The target is a bacterial DUF4142 domain-containing protein.

Target sequence: MVLAAVLAASPAFAQEAKEVKEAPQKAKSEKPTDPQIADIALTAHNIDIARGKLALSKTKNSEVKQFAQQMVDDHSAGVKEAVALATRLGVKPEKNATSKSLQDGARKATARLKKESGAKFDRDYIDTEVQYHQAVIDAVKTALIPNAQNKDLKQLLTDAVPTLEGHLQHAKNVQAQLGAKAAK

Starting minibinder: SVERKVDRVERKIKRAGRKIRKAEAKGEKMSPAFVKRQKKGLKNLNLKIWQLKRKLKKAGADDPENKRLIARLERLKAETRKLFRILLAQE

Co-folded model of the target and the binder:
Amino acid sequence: MVLAAVLAASPAFAQEAKEVKEAPQKAKSEKPTDPQIADIALTAHNIDIARGKLALSKTKNSEVKQFAQQMVDDHSAGVKEAVALATRLGVKPEKNATSKSLQDGARKATARLKKESGAKFDRDYIDTEVQYHQAVIDAVKTALIPNAQNKDLKQLLTDAVPTLEGHLQHAKNVQAQLGAKAAK
Amino acid sequence: SVERKVDRVERKIKRAGRKIRKAEAKGEKMSPAFVKRQKKGLKNLNLKIWQLKRKLKKAGADDPENKRLIARLERLKAETRKLFRILLAQE
Repeated sequence: MVLAAVLAASPAFAQEAKEVKEAPQKAKSEKPTDPQIADIALTAHNIDIARGKLALSKTKNSEVKQFAQQMVDDHSAGVKEAVALATRLGVKPEKNATSKSLQDGARKATARLKKESGAKFDRDYIDTEVQYHQAVIDAVKTALIPNAQNKDLKQLLTDAVPTLEGHLQHAKNVQAQLGAKAAK
Repeated sequence: SVERKVDRVERKIKRAGRKIRKAEAKGEKMSPAFVKRQKKGLKNLNLKIWQLKRKLKKAGADDPENKRLIARLERLKAETRKLFRILLAQE
């Protein structure tokens, strides 16, 4: 069985997510299990919390600061919800290749962003967040929700989609504002 | 005032709720354009809810009036979650 959709549809979670990537040629992975889905969700939340905190420490742009604060707030709430569910179900999040790939991409993005400042940081951070949320939404819809076996886990993932789509909409609005300021 | 902004958000959520539930009650598939429009509106309202809650917490999280308004905003967010579930069922 080929689980190319998880890795291929979202090869760009946090790595070189600046461009659309085709599916990995050989995704010999199995469909993610509920413990793996829980770990993927927690990993994705934690990555964006850390990136939001980085942005809060570096940006002087009020629109970027507001967006970054929302990322910290909303994804922290998401972690609390996921942990509470995993605890109630007796599910222990399980490390997996997808979570490792997300963490590797996050390390590369963090290293790049840490070297930047001012308007370049602001634009790269927001561009990164747009690409990240697009990839996460796709993965949640095409790989996580369909493979979640527990009904409460499936509902938690389903309820997250509007929140993630709202984040994407907010990021795109900030992206446009940064573009308009640059054109002046 | 913040309370007037909370009132406005509440009115908009209630209006959206009436439209969405009326469309659901018809039993017919909602048009993609209607669903997209309602989702965009609810996402905008959720961002406003977050902004208002943050403003109230900064103004004084322990203040009784601020606590009351934050609790209203929490209930409004829960209502938007219910409406999103209806819209997502159309997809």

All structures and binding outcomes here come from computation, not from measurement.

## Variant 1: position 54

The change p.Arg54Leu replaces an arginine on the binder's second helix that lies against target Gln69 and hydrogen-bonds to it. It is likely a major setback, with no reliable binding pose predicted. Leucine cannot hydrogen-bond through its side chain and may be too greasy for this polar spot.

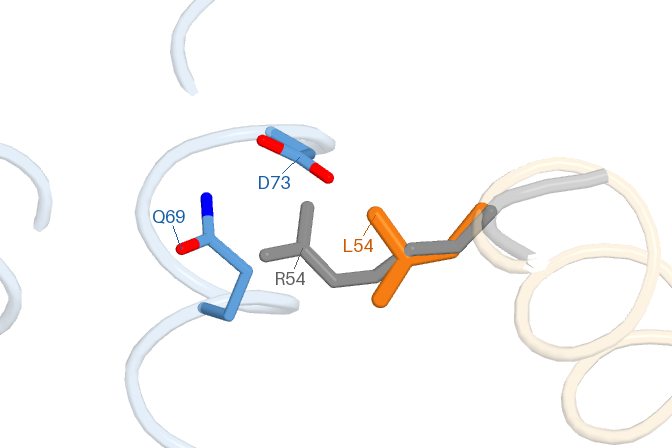
The change p.Arg54Leu beside target Gln69 and Asp73, with the old side chain gray, the new one orange and target residues blue. Each close-up shows one of several predicted models, with close polar atoms joined by dashes; some don't hold up in repeat predictions, and the text doesn't count them.

## Variant 2: positions 50 and 85

In p.Trp50Ser/p.Arg85His, the original tryptophan covers target Gln66, Gln69, Gln70 and Asp73, hydrogen-bonding to the last. The arginine, on the third helix, touches target Gln155 and forms a salt bridge with Asp159. Predicted affinity drops sharply, and the binder's placement becomes uncertain. Losing the broad ring is a plausible cause, though either change could be responsible.

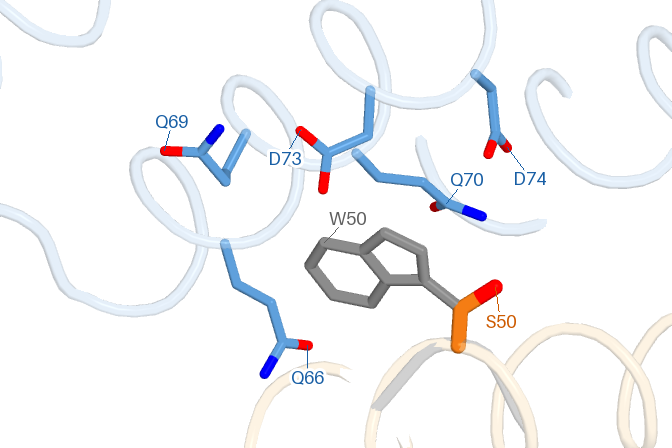
The change p.Trp50Ser, overlaid on the earlier pose, with target Gln66, Gln69, Gln70, Asp73 and Asp74.

## Variant 3: positions 39 and 43

The pair p.Lys39Pro/p.Lys43Met replaces two second-helix lysines, the first salt-bridged to target Glu165, the second resting on Glu165 and Gly166. Severe impairment is probable, and no dependable complex emerges. Proline removes a charge and tends to disrupt helices, making it the likelier culprit, but it is not tested alone.

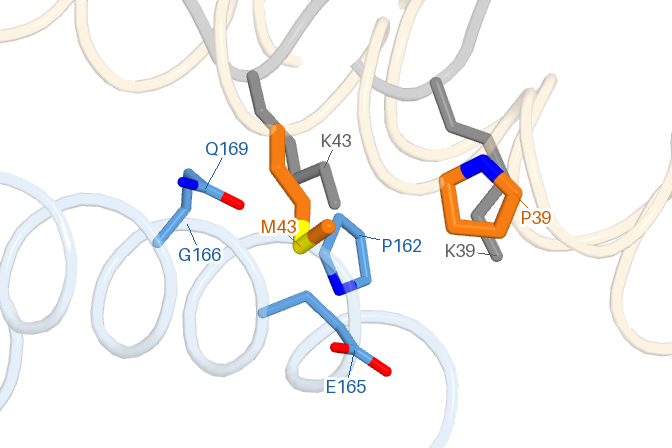
The changes p.Lys39Pro/p.Lys43Met near target Pro162, Glu165, Gly166 and Gln169.

## Variant 4: positions 40 and 47

Before p.Lys40Arg/p.Leu47Ala, the binder's lysine only grazes target Gln169, while its leucine sits against His170. The pair is predicted to destabilize the complex greatly, leaving the pose unresolved. Alanine may be too short to cover the histidine ring, although the arginine could also contribute.

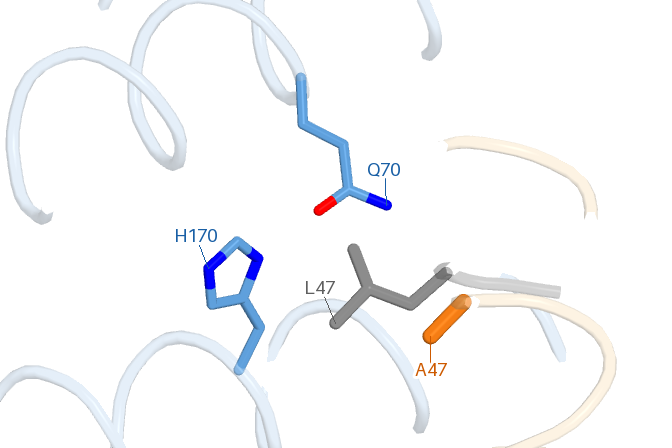
The change p.Leu47Ala with target Gln70 and His170.

## Variant 5: positions 81 and 85

With p.Arg81Ala/p.Arg85Trp, two third-helix arginines go. Binder Arg81 pairs with the target's Glu81 and touches Asp159, while binder Arg85 bridges to Asp159 and touches Gln155. The binder is modelled as far less sticky, with no convincing pose. Stripping both charges while adding a bulky ring may be too much for this acidic patch.

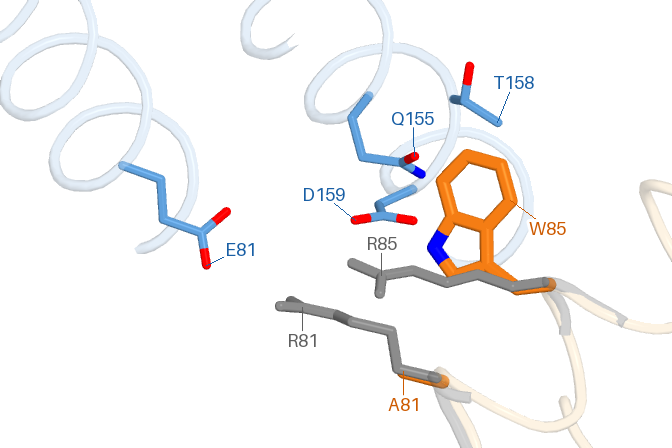
The changes p.Arg81Ala/p.Arg85Trp, overlaid on the earlier pose, with target Glu81, Gln155, Thr158 and Asp159.

## Variant 6: position 43

The single change p.Lys43Leu replaces the lysine lying on target Glu165 and Gly166. The prediction classes it as affinity-enhancing, and it becomes the baseline.

Leucine keeps both contacts and adds target Pro162 and Gln169. Glycine has no side chain, so it leaves a shallow hollow on the target helix. A branched hydrophobic residue probably fills that space beside the proline better than a flexible, charged one.

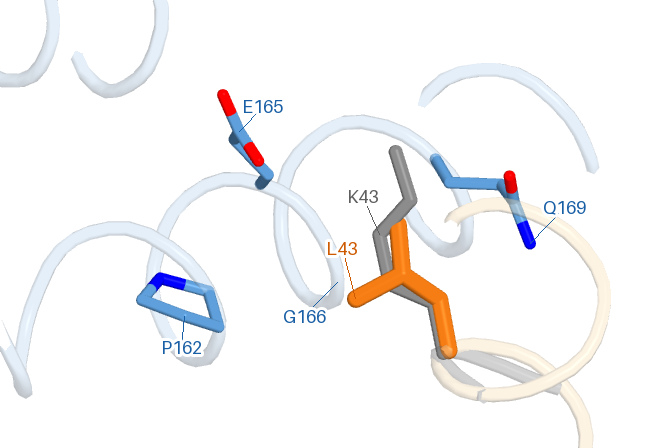
The change p.Lys43Leu with target Pro162, Glu165, Gly166 and Gln169.

## Variant 7: position 85

Next, p.Arg85Lys swaps the arginine salt-bridged to target Asp159 for another positive residue. This is likely a large step backward.

Lysine only brushes target Gln155 and Asp159. Binder Phe84 gains contact with target Glu165, but binder Trp50 loses its hydrogen bond to Asp73 and binder Leu88 leaves Pro162. Keeping the charge is not enough, and the scattered effects suggest that the binder shifts as a whole.

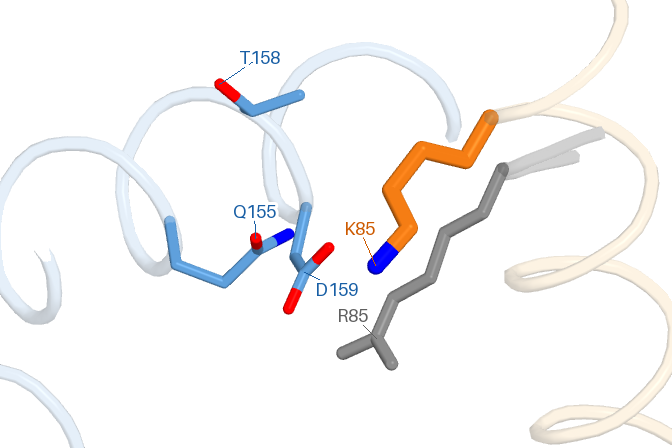
The change p.Arg85Lys with target Gln155, Thr158 and Asp159.

## Variant 8: positions 43 and 88

In p.Leu43Ala/p.Leu88Gln, the first leucine spans target Pro162, Glu165, Gly166 and Gln169, and the second, on the third helix, touches Pro162. Computed affinity falls steeply.

Alanine reaches only target Gln169, and glutamine turns to target Lys141. Binder Asn44 trades its hydrogen bond with target Gln169 for one with Asn173. New contacts from binder Lys40 and Arg81 apparently cannot replace the hydrophobic cover lost around the proline.

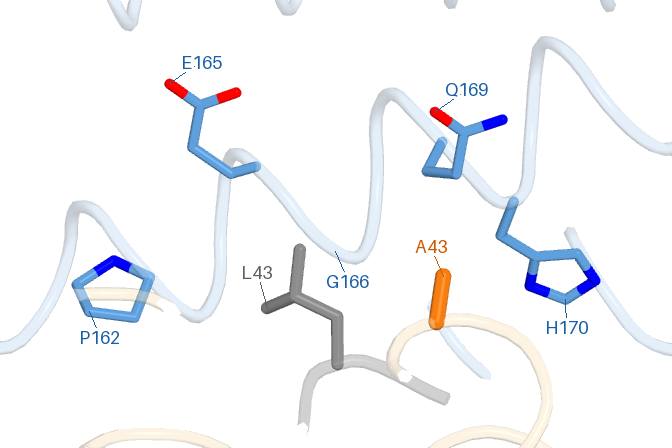
The change p.Leu43Ala with target Pro162, Glu165, Gly166, Gln169 and His170.

## Variant 9: positions 84 and 85

The pair p.Phe84Asp/p.Arg85Asn replaces a phenylalanine resting on target Pro162 and the arginine paired with Asp159. The probable result is heavy impairment, with no trustworthy pose. Aspartate trades a nonpolar ring for a negative charge near the target's acidic residues, a plausible mismatch, though asparagine may share the blame.

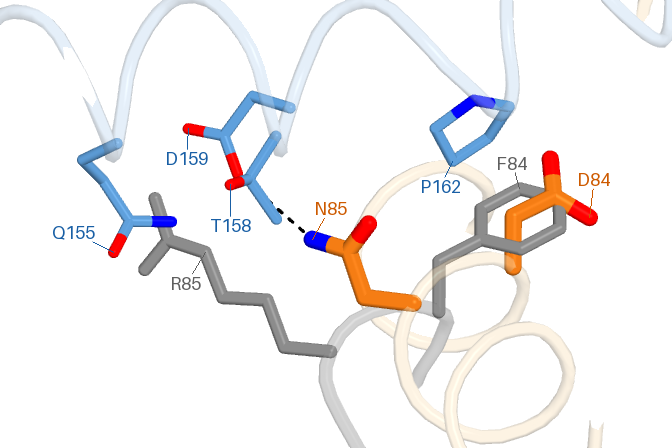
The changes p.Phe84Asp/p.Arg85Asn with target Gln155, Thr158, Asp159 and Pro162.

## Variant 10: position 81

The change p.Arg81Lys alters an arginine that, in this baseline, simply leans on target Asp159. It leaves the predicted stability of the complex about the same and is not kept. Lysine makes the same contact, suggesting that arginine's particular head group matters little here.

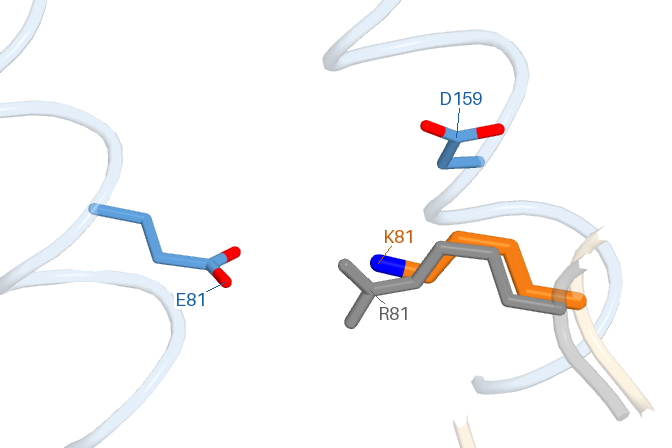
The change p.Arg81Lys with target Glu81 and Asp159.

## Variant 11: positions 54 and 81

Before p.Arg54Lys/p.Arg81Gly, binder Arg54 touches and hydrogen-bonds to target Gln69 and now also bridges to Asp73, while binder Arg81 touches Asp159. The binder comes out much less sticky in the prediction.

Lysine retains only the salt bridge, and glycine makes no lasting contact. Binder Trp50 again loses its bond to target Asp73, and binder Leu88 slips off Pro162. Glycine may loosen the third helix, but the two effects cannot be separated.

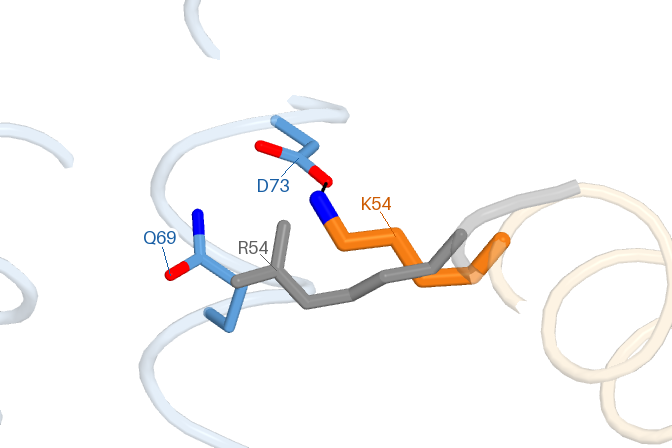
The change p.Arg54Lys with target Gln69 and Asp73.

## Variant 12: positions 50 and 51

The pair p.Trp50Ser/p.Gln51Tyr removes the tryptophan spread over target Gln66, Gln69, Gln70 and Asp73, plus a glutamine hydrogen-bonded to Gln66. It is predicted to be strongly affinity-lowering, and the binder finds no well-defined position. Both variants with serine at binder position 50 fare badly, which implicates the missing ring without isolating it.

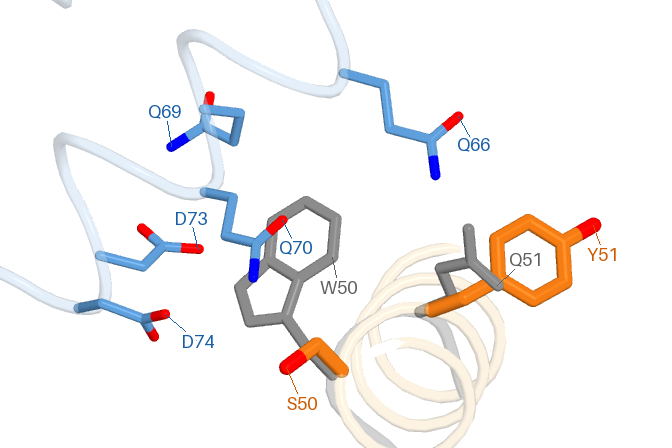
The changes p.Trp50Ser/p.Gln51Tyr with target Gln66, Gln69, Gln70, Asp73 and Asp74.

## Variant 13: position 84

The change p.Phe84Tyr adds a hydroxyl to the ring that rests on target Pro162. It is likely an improvement and joins the baseline.

Tyrosine stays on the proline and also touches and hydrogen-bonds to target Glu165. It seems to suit this boundary between nonpolar and acidic surface, enough to outweigh binder Leu88 losing contact with Pro162.

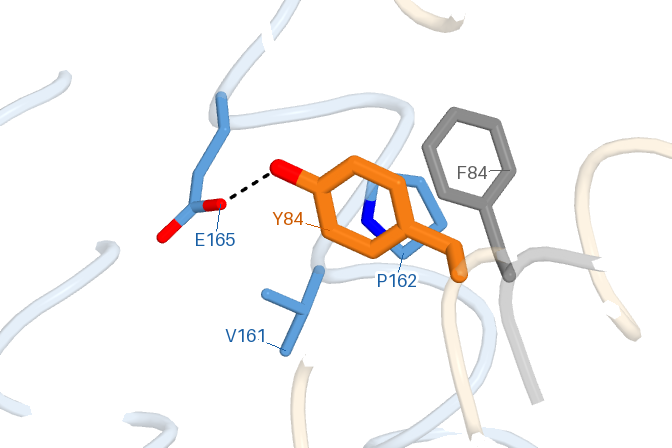
The change p.Phe84Tyr with target Val161, Pro162 and Glu165.

## Variant 14: positions 46 and 81

In p.Asn46Arg/p.Arg81Thr, the second-helix asparagine has no consistent target contact, and the arginine touches target Asp159. Predicted affinity rises, and both changes are carried forward.

Binder Arg46 is long enough to lie against target Pro162 and hydrogen-bond to Thr163, while binder Thr81 maintains the Asp159 contact. The extra reach offers an explanation, but neither change is tested alone.

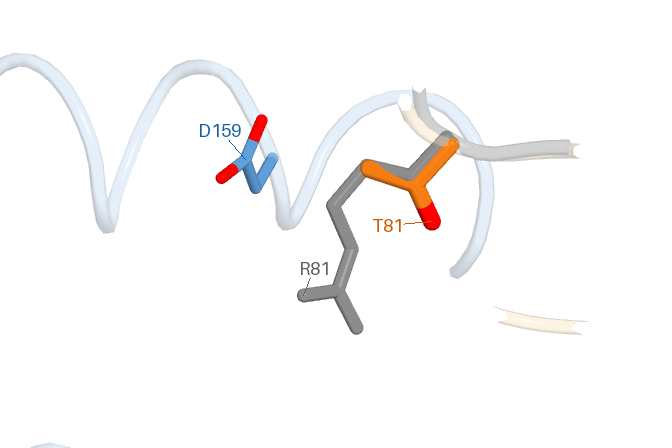
The change p.Arg81Thr with target Asp159.

## Variant 15: positions 47 and 51

The pair p.Leu47Tyr/p.Gln51Leu replaces the leucine on target His170 and the glutamine bonded to target Gln66. It is a probable wash, so the baseline stands.

Tyrosine touches target His170 and Gln70 and takes over the hydrogen bond to Gln66, which the new leucine hardly reaches. Binder Leu43 loses target Gln169. The gains and losses may simply cancel.

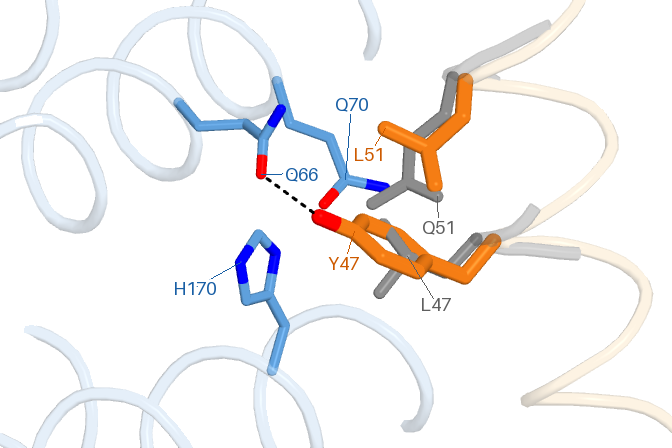
The changes p.Leu47Tyr/p.Gln51Leu with target Gln66, Gln70 and His170.

## Variant 16: positions 54 and 85

Before p.Arg54Ser/p.Arg85Glu, binder Arg54 merely rests on target Gln69, and binder Arg85 bridges to Asp159. The modelled complex is about as stable as before, and the changes are not kept.

Serine makes no persistent contact. Glutamate hydrogen-bonds to target Gln155 and touches Thr158, but sits near the like-charged Asp159. The contacts do not explain why this is tolerated when earlier changes at these positions were so costly, though the baseline has since changed.

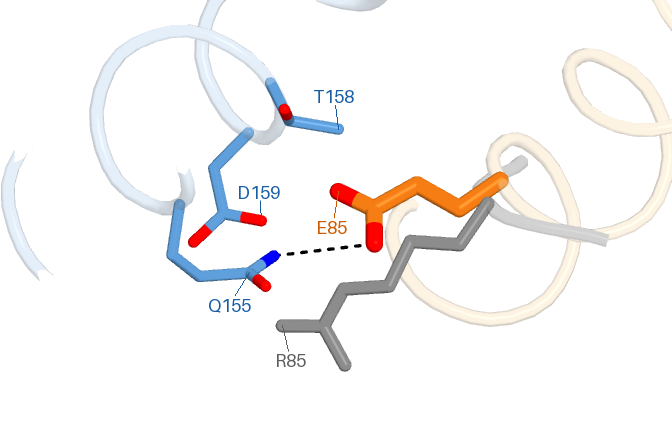
The change p.Arg85Glu with target Gln155, Thr158 and Asp159.

## What the target wants

The best design is variant 14, carrying p.Lys43Leu/p.Asn46Arg/p.Arg81Thr/p.Phe84Tyr. It is predicted to bind far better than the start, with a confidently modelled interface.

Final sequence: SVERKVDRVERKIKRAGRKIRKAEAKGEKMSPAFVKRQKKGLLNLRLKIWQLKRKLKKAGADDPENKRLIARLERLKAETTKLYRILLAQE

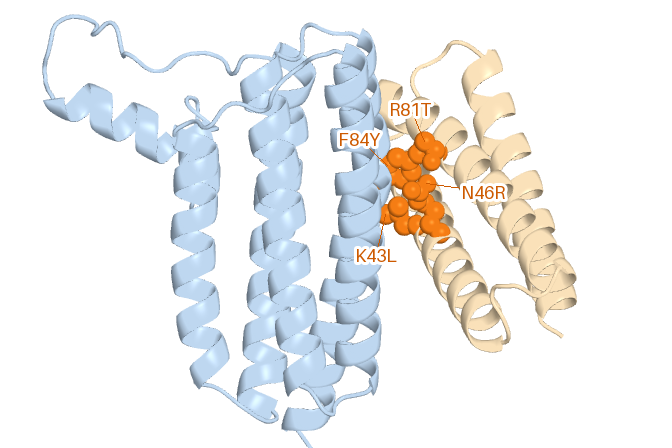
The final complex, with the target pale blue, the binder pale orange and side chains that differ from the start as orange spheres.

The predictions favor covering the target's helical surface from Pro162 to Gln169. The clearest gains come from a hydrophobic leucine at binder position 43 and a tyrosine at 84, whose ring meets the proline while its hydroxyl reaches Glu165. Arginine at binder position 46 adds to that cover, though its benefit is seen only together with threonine at 81.

On the neighboring patch, they favor keeping binder Trp50 across the target's glutamines and Asp73, with a sizable residue at binder position 47 against His170. Around these, binder Lys39, Arg85 and Glu91 form salt bridges with target Glu165, Asp159 and Lys141, respectively, and binder Asn44 and Gln51 hydrogen-bond to Gln169 and Gln66.

Binder position 81 accepts arginine, lysine or threonine. Positions 54 and 85 need more caution: leucine at 54 and lysine at 85 are each very costly in the models, yet serine and glutamate together are tolerated in the final background. Judging from paired changes, the predictions also argue against shrinking binder residues 43, 47 or 50, placing aspartate at 84, and putting proline or glycine into the contacting helices.